# Mutating a nanobody against a tail assembly chaperone

The starting design is a nanobody that rests all three CDR loops on a mostly helical face of a tail assembly chaperone.

Target sequence: MDADDAAAAAAEREALNKAVVTLEWKGQTFTLPKRRGRWPTKAAREFARGNHLEGIAVILGDEAYARLEELCPVVDDLNEFADYAGEKIQSECVS

Starting nanobody: QVQLVESGGGLVQAGGSLRLSCAASGFTIVWYPMGWYRQAPGKQRELVAAITVLGSTIYGDSVKGRFTISRGNAKNTVYLQMNSLSVEDTAVYYCARFKAEEDVGNSSSDDTYWGQGTQVTVSS

This is the structural model for those sequences.
């Protein structure tokens, strides 16, 4: 790989590190990093322990999660959001 | 209701390839470690491959380099690509959803959901 190709690859990687996936849910916008490698390490720990809803909360951050909780008064609502977010992640997130 | 439905099994000649699919319903696979186990006649069920929420993969020693686990974009499906098959790969293959990564190596966990299995038979 010559120097020009290496520079282009590095720039593309940097752009991906800054990219977000946008979630639209009940009139509100939520974002999460497009690259799974940019997810918070606390979230990865929660997923490894089987606490997937807490992992999602960590990814969104406190302010966004507080907004989500107002939209999700019961557990079924939050599970519906998690399913929606999962489909977007599956189609849009990369490593 | 959580369901896992395997497909893609069958009879294949040694040296051949197969791709197994596990269609999941009742949950979104992205939030759970997912994997494949297999059980040959007279043997204990053994881990074949797993993929974590963050995308890390784990393989049984006997399948490393020959099998690849992946998740299908937008299809809620886990795949197992099996190459260079031999008679020793003959087994029923089960898709699994694990609660936590520690459950991946523990086929006895009560929190694991299993599919019905699909038969893979490798002829010499």
């Amino acid at each position: 790989m010559d120097a020009d190709d290496a520079a282009a690859a590095a720039a593309e990687r940097e752009a991906l590190n800054k990219a977000v996936v946008t979630l639209e849910w009940k009139g509100q916008t939520f974002t999460l990093p497009k690259r799974r490698g940019r997810w918070p390490t606390k979230a990865a720990r929660e997923f490894a322990r089987g606490n997937h809803l807490e992992g999602i909360a960590v990814i969104l951050g406190d302010e966004a999660y507080a907004r989500l909780e107002e939209l999700c008064p019961v557990v079924d609502d939050l599970n519906e959001f998690a399913d929606y977010a999962g489909e977007k992640i599956q189609s849009e997130c990369v490593s | 209701q959580v369901q896992l439905v395997e497909s893609g099994g069958g009879l294949v000649q040694a040296g051949g390839s197969l791709r197994l699919s596990c269609a999941a319903s009742g949950f979104t696979i992205v939030w759970y470690p997912m994997g494949w186990y297999r059980q040959a006649p007279g043997k204990q069920r053994e881990l074949v491959a797993a993929i974590t929420v963050l995308g890390s993969t784990i393989y049984g020693d006997s399948v490393k380099g020959r099998f690849t686990i992946s998740r299908g974009n937008a299809k809620n499906t886990v795949y197992l690509q099996m190459n260079s098959l031999s008679v020793e790969d003959t087994a029923v293959y089960y898709c699994a959803r694990f609660k936590a990564e520690e459950d991946v190596g523990n086929s006895s966990s009560d929190d694991t959901y299993w599919g019905q299995g699909t038969q893979v038979t490798v002829s010499s």

Every structure and binding outcome here comes from computational prediction, with nothing measured. Residues are numbered sequentially along each chain, not by an antibody scheme.

In CDR1, Trp31 sits among target Phe47, His52, Ile56 and Ile89, while the residues just before it follow the helix carrying target Asp83 through Gln90. CDR2 lies by target Arg36, Ala44 and Phe47, and CDR3 meets target Ala48 and Arg49. Each round mutates the reference, meaning the best nanobody so far.

1. What does Lys99 to Arg do in CDR3, where the lysine grazes target Phe47 and Gly50? It is predicted to be neutral, and the starting design remains the reference. Arginine hydrogen-bonds to the backbone of target Arg49, but contacts with target Arg36 and Gln90 are lost elsewhere, perhaps cancelling the gain.

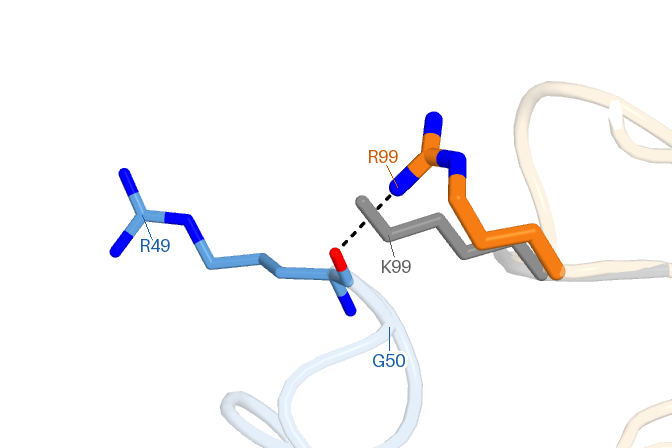
Lys99 to Arg beside target Arg49 and Gly50, with the old side chain gray, the new one orange and target residues blue. The close-ups each come from a single predicted structure, whose polar contacts are dashed; the description keeps to bonds found in a majority of the models.

2. What about Val30 to Tyr with Ala100 to Ile, where valine touches target Gly86 and Ile89 and alanine touches target Arg49? Computed binding goes down sharply, and neither is kept. The nanobody can no longer be placed reliably, possibly because one or both larger side chains lack room.

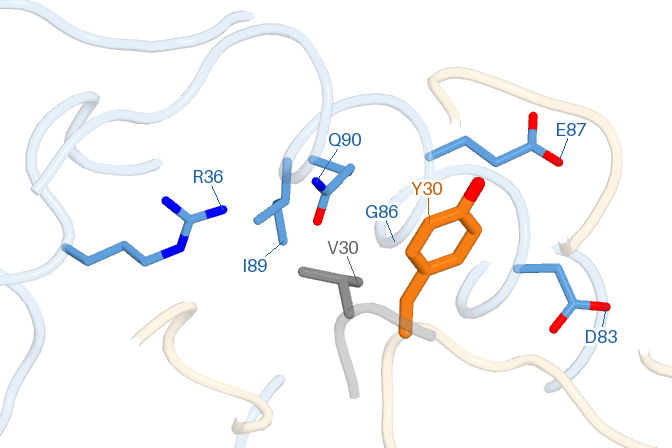
Val30 to Tyr near target Gly86, Ile89 and Gln90.

3. How does Trp31 to Phe fare, given that tryptophan fills the pocket around target Phe47 and hydrogen-bonds to the backbone of target Ala82? It is predicted to weaken binding, so tryptophan stays. Phenylalanine keeps most of the packing, and its backbone bonds to target His52, but it loses target Ala82 and Ala85. Its smaller ring and lack of an indole NH are the likely reasons.

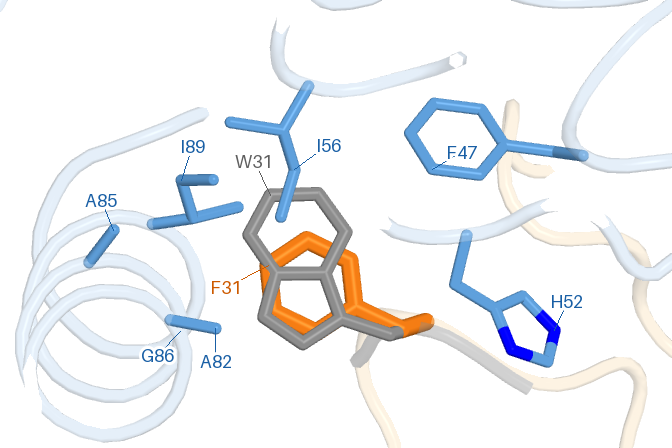
Trp31 to Phe among target Phe47, His52, Ile56, Ala82 and Ile89.

4. What follows from Ala100 to Tyr and Glu101 to Asp, where alanine meets target Arg49 and glutamate lies against target Ala48, hydrogen-bonded backbone to backbone? The pair is expected to hurt badly and is dropped. No dependable complex emerges; a bulky ring might push those backbones apart, though the shorter acid could also contribute.

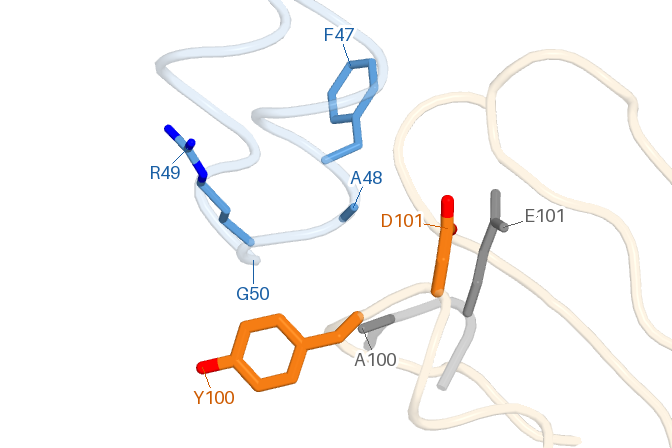
Ala100 to Tyr and Glu101 to Asp by target Ala48 and Arg49.

5. What happens with Thr28 to Leu and Val30 to Tyr, when both old residues touch target Gly86 and threonine hydrogen-bonds to target Asp83? Predicted binding is greatly reduced, and the reference stands. The model finds no convincing placement. Tyr30 is shared with round 2, which makes it a suspect, although neither round tests it alone.

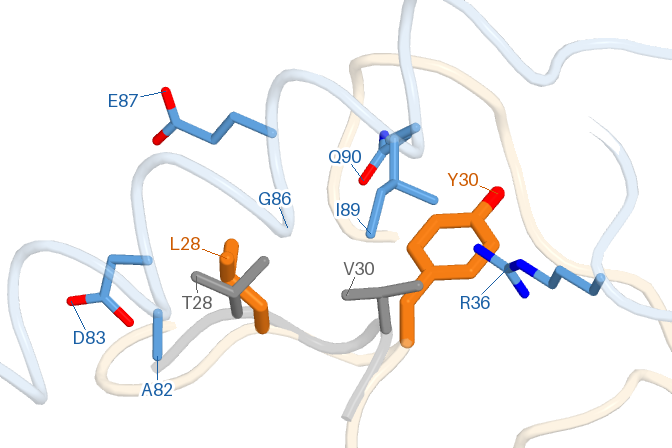
Thr28 to Leu and Val30 to Tyr along target Asp83, Gly86 and Gln90.

6. How do Trp31 to Phe, in the pocket by target Phe47, and Ala100 to Ser, against target Arg49, behave together? They are predicted to be strongly deleterious and are discarded. The binding arrangement becomes uncertain. Since Phe31 alone costs less, serine probably adds to the damage.

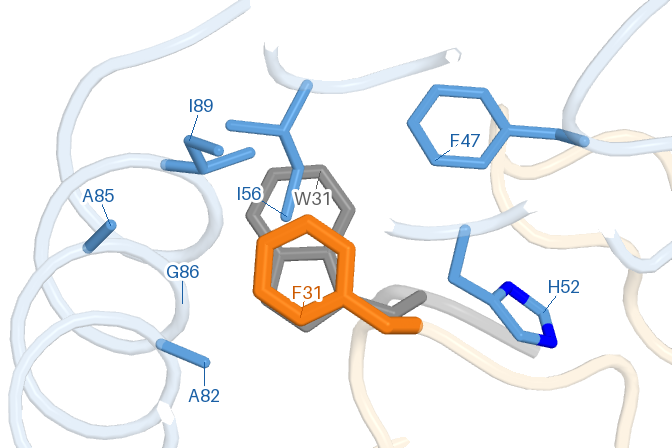
Trp31 to Phe with target Phe47, His52 and Ile89.

7. And Trp31 to Tyr with Ala100 to Leu, at the same pocket and the same contact with target Arg49? Computed binding falls steeply, leaving the reference in place. There is no trustworthy structure to inspect, but tyrosine's hydroxyl may suit the pocket poorly, or leucine may crowd CDR3.

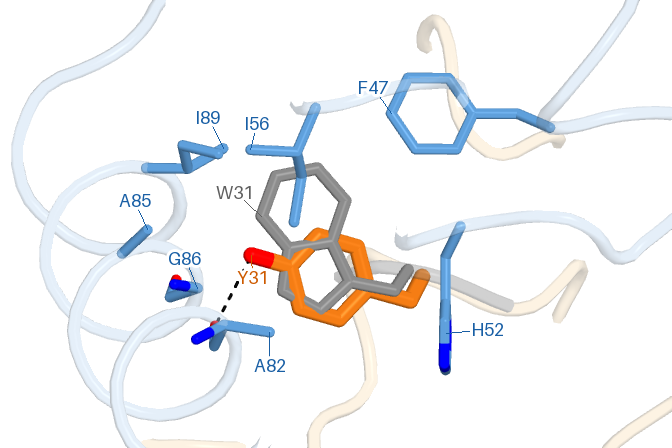
Trp31 to Tyr among target Phe47, His52, Ile56 and Ala82.

8. What comes of Phe27 to Ile and Ile29 to Leu, where phenylalanine brushes target Asp83 and isoleucine leans on target Gln90? Predicted binding is essentially unchanged, and the pair is not adopted. Neither new residue holds a steady target contact, suggesting that the old contacts contribute little.

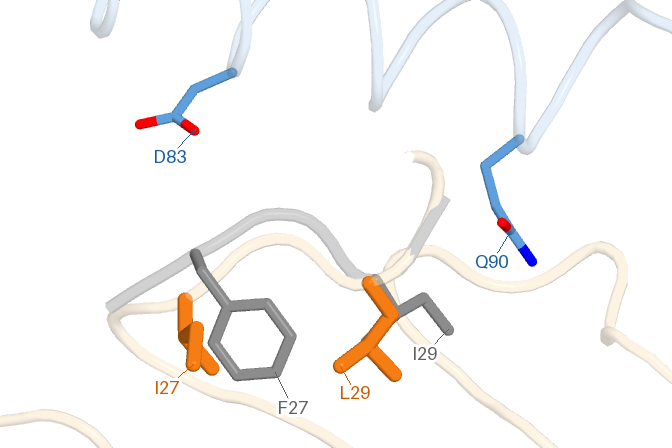
Phe27 to Ile and Ile29 to Leu near target Asp83 and Gln90.

9. What if Ala100 to Ser, against target Arg49, comes with Asn106 to Pro, at a CDR3 position with no lasting target contact? This is expected to hurt, so both are left behind. Serine still touches target Arg49 and proline makes no stable contact, so the contacts do not explain the loss. Added polarity or a stiffer loop could be responsible.

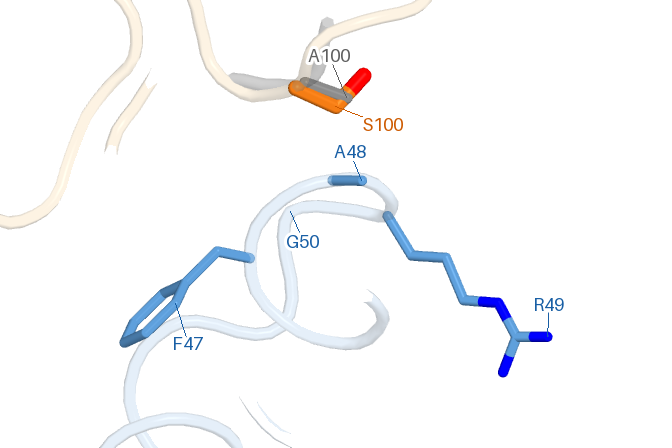
Ala100 to Ser beside target Ala48 and Arg49.

10. How about Phe27 to Ser and Ile29 to Arg, replacing the hydrophobic residues near target Asp83 and Gln90? They are predicted to weaken binding severely and are rejected. The complex has no well-defined arrangement. As round 8's hydrophobic replacements are tolerated, one or both positions may need a nonpolar side chain to shape CDR1.

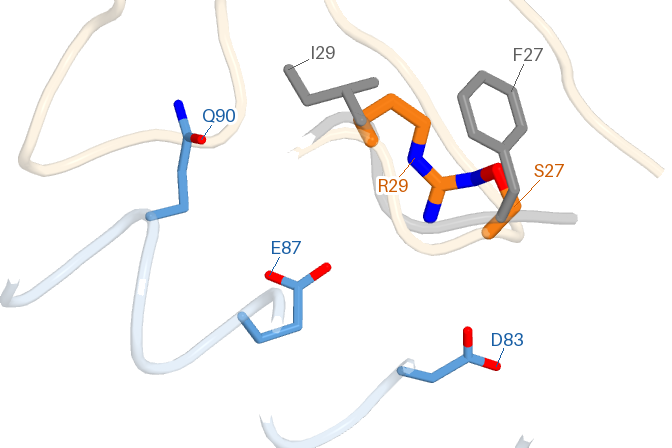
Phe27 to Ser and Ile29 to Arg near target Asp83, Glu87 and Gln90.

11. What is the effect of Tyr32 to Lys and Leu54 to Ser, where tyrosine touches target His52 and leucine touches target Arg36 and Ala44? The combination is predicted to be neutral, and the reference is retained. Lysine has no steady partner and serine only skims the surface. The nanobody framework may compensate, as its Lys75 gains a salt bridge to target Glu87 and its Ala74 backbone bonds to target Gln90.

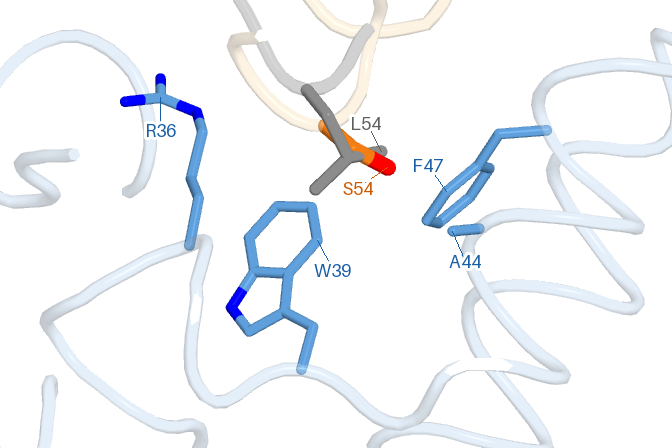
Leu54 to Ser by target Arg36, Trp39, Ala44 and Phe47.

12. Where do Val30 to Ile and Ala100 to Leu lead, with valine resting on target Gly86 and Ile89 and alanine on target Arg49? Computed binding goes far down, and neither carries forward. The nanobody's position is unresolved. As in round 2, both side chains grow, which hints at a tight fit at one site or both.

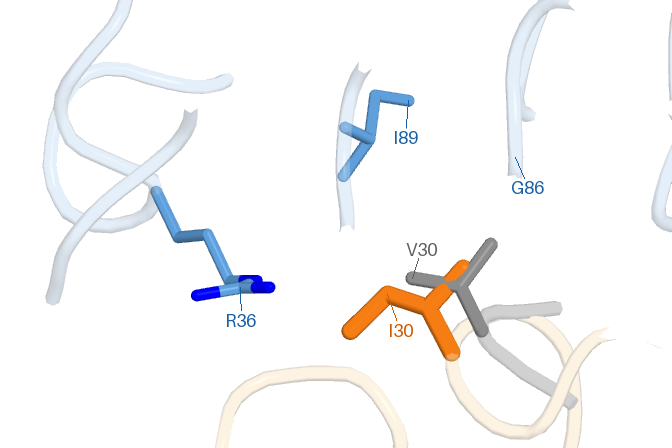
Val30 to Ile near target Arg36, Gly86 and Ile89.

13. What do Lys99 to Tyr and Glu101 to Trp do, where lysine lightly touches target Phe47 and Gly50 and glutamate's backbone pairs with target Ala48? They are predicted to be highly deleterious and are set aside. No reliable binding mode appears. Trading charged residues for large aromatics may distort CDR3.

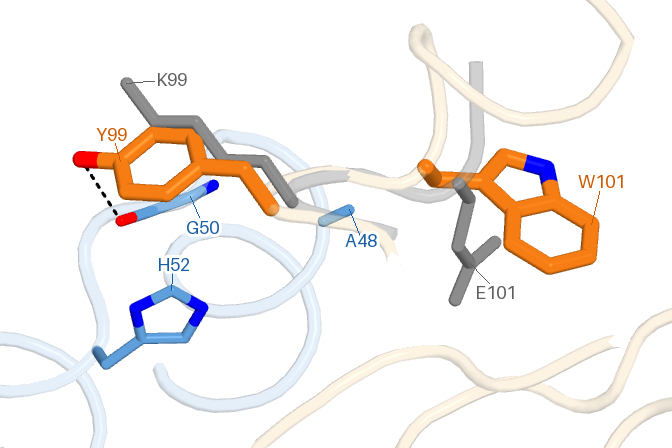
Lys99 to Tyr and Glu101 to Trp by target Ala48, Gly50 and His52.

14. How does the design respond to Thr28 to Tyr and Val53 to Asp, with threonine bonded to target Asp83 and valine against target Phe47? Predicted binding is much reduced, so the reference holds. The model cannot settle on a complex. Burying a charge against phenylalanine is a plausible cost, though tyrosine's part cannot be separated.

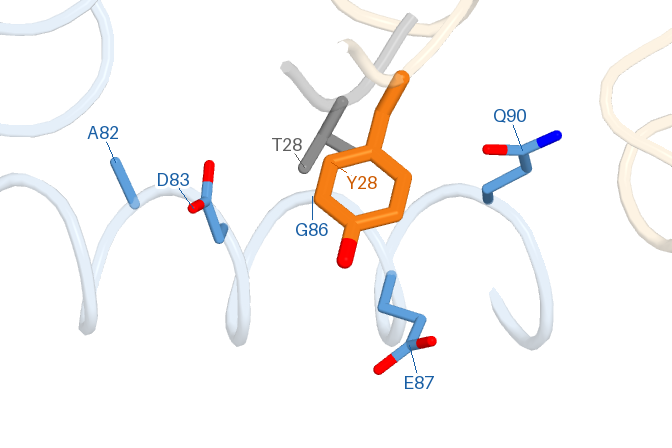
Thr28 to Tyr along target Asp83, Gly86, Glu87 and Gln90.

15. What about Gly55 to Glu, at a CDR2 position with no consistent target contact? It is predicted to strengthen binding, and this variant becomes the reference. Glutamate lies against target Arg36, forms a salt bridge with it and hydrogen-bonds to target Ser95. The gain likely comes from reaching polar partners that glycine, lacking a side chain, leaves unused.

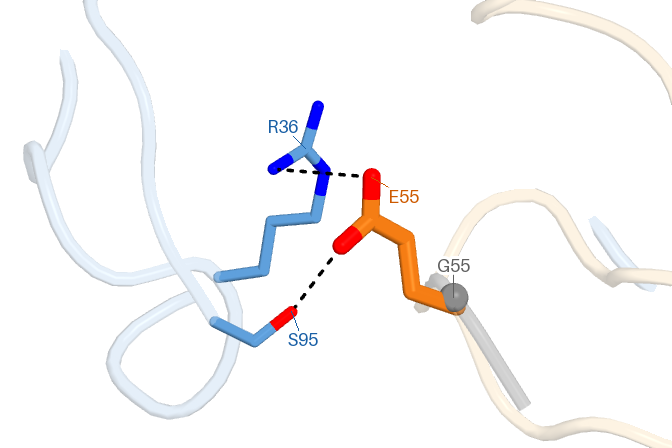
Gly55 to Glu with target Arg36 and Ser95.

16. What happens with Leu54 to Tyr and Glu101 to Asp, when leucine now touches target Arg36, Trp39 and Ala44 and glutamate pairs with target Ala48? Computed binding drops heavily, and the Glu55 reference stays. Aspartate preserves the old contacts. Tyrosine leaves target Arg36, lies against target Trp39, Ala43, Ala44 and Phe47, and bonds to the target backbone at Pro40 and Ala44. Meanwhile, nanobody Thr28 loses its bond to target Asp83 and nanobody Trp31 shifts from target His52 to Trp39, so the larger ring may be displacing CDR1.

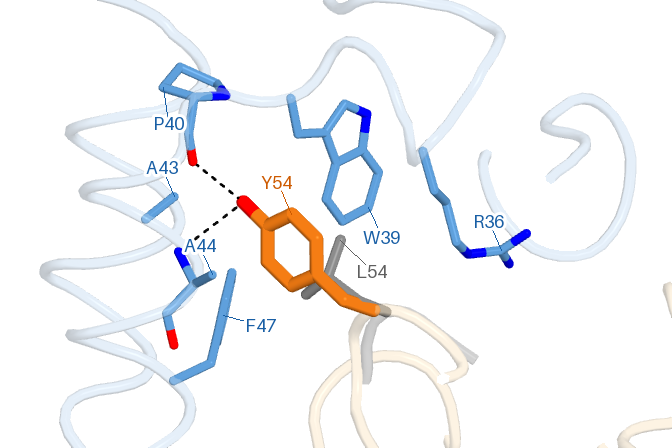
Leu54 to Tyr among target Trp39, Pro40, Ala43, Ala44 and Phe47.

17. What results from Thr28 to Leu and Leu54 to Met, where threonine meets target Asp83 and Gly86 and leucine meets target Arg36, Trp39 and Ala44? The pair is expected to help and enters the reference. Met54 keeps the same partners, while Leu28 trades a hydrogen bond for packing along target Asp83, Gly86, Glu87 and Gln90. The backbones of nanobody Ile29, Val30 and Asn73 gain bonds to target Gln90, though nanobody Trp31 loses target Ala85. Closer seating on this helix may explain the gain, but neither mutation is tested alone.

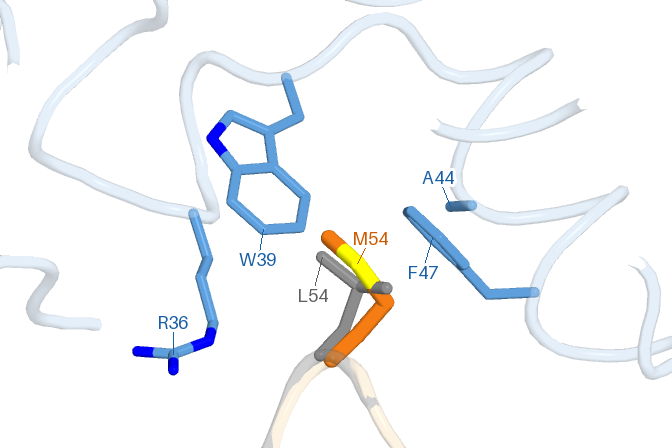
Leu54 to Met by target Arg36, Trp39, Ala44 and Phe47.

The best design carries Thr28 to Leu, Leu54 to Met and Gly55 to Glu. Its predicted binding is greatly improved over the start, and its interface is modelled with confidence.

Final nanobody: QVQLVESGGGLVQAGGSLRLSCAASGFLIVWYPMGWYRQAPGKQRELVAAITVMESTIYGDSVKGRFTISRGNAKNTVYLQMNSLSVEDTAVYYCARFKAEEDVGNSSSDDTYWGQGTQVTVSS

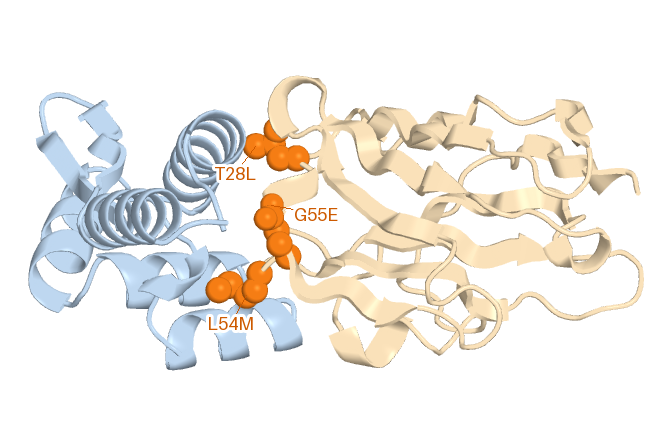
The final complex, with the target pale blue, the nanobody pale orange and side chains that differ from the start as orange spheres.

For this target, the predictions favor a binder with Trp31 filling the pocket around target Phe47 and bonding to the backbone of target Ala82, and with Glu55 pairing with target Arg36. They also favor Leu28 along the target helix together with a flexible, nonpolar Met54. The binder's compact Val30, Val53 and Ala100 are best retained, as are its backbone hydrogen bonds to target Gln90 and, through Glu101, to target Ala48.

The predictions disfavor a smaller ring at binder position 31. Less certainly, because these mutations come in pairs, they argue against extra bulk at 30 or 100, serine at 100, aromatics at 54, 99 or 101, an acid at 53, and polar residues at 27 and 29.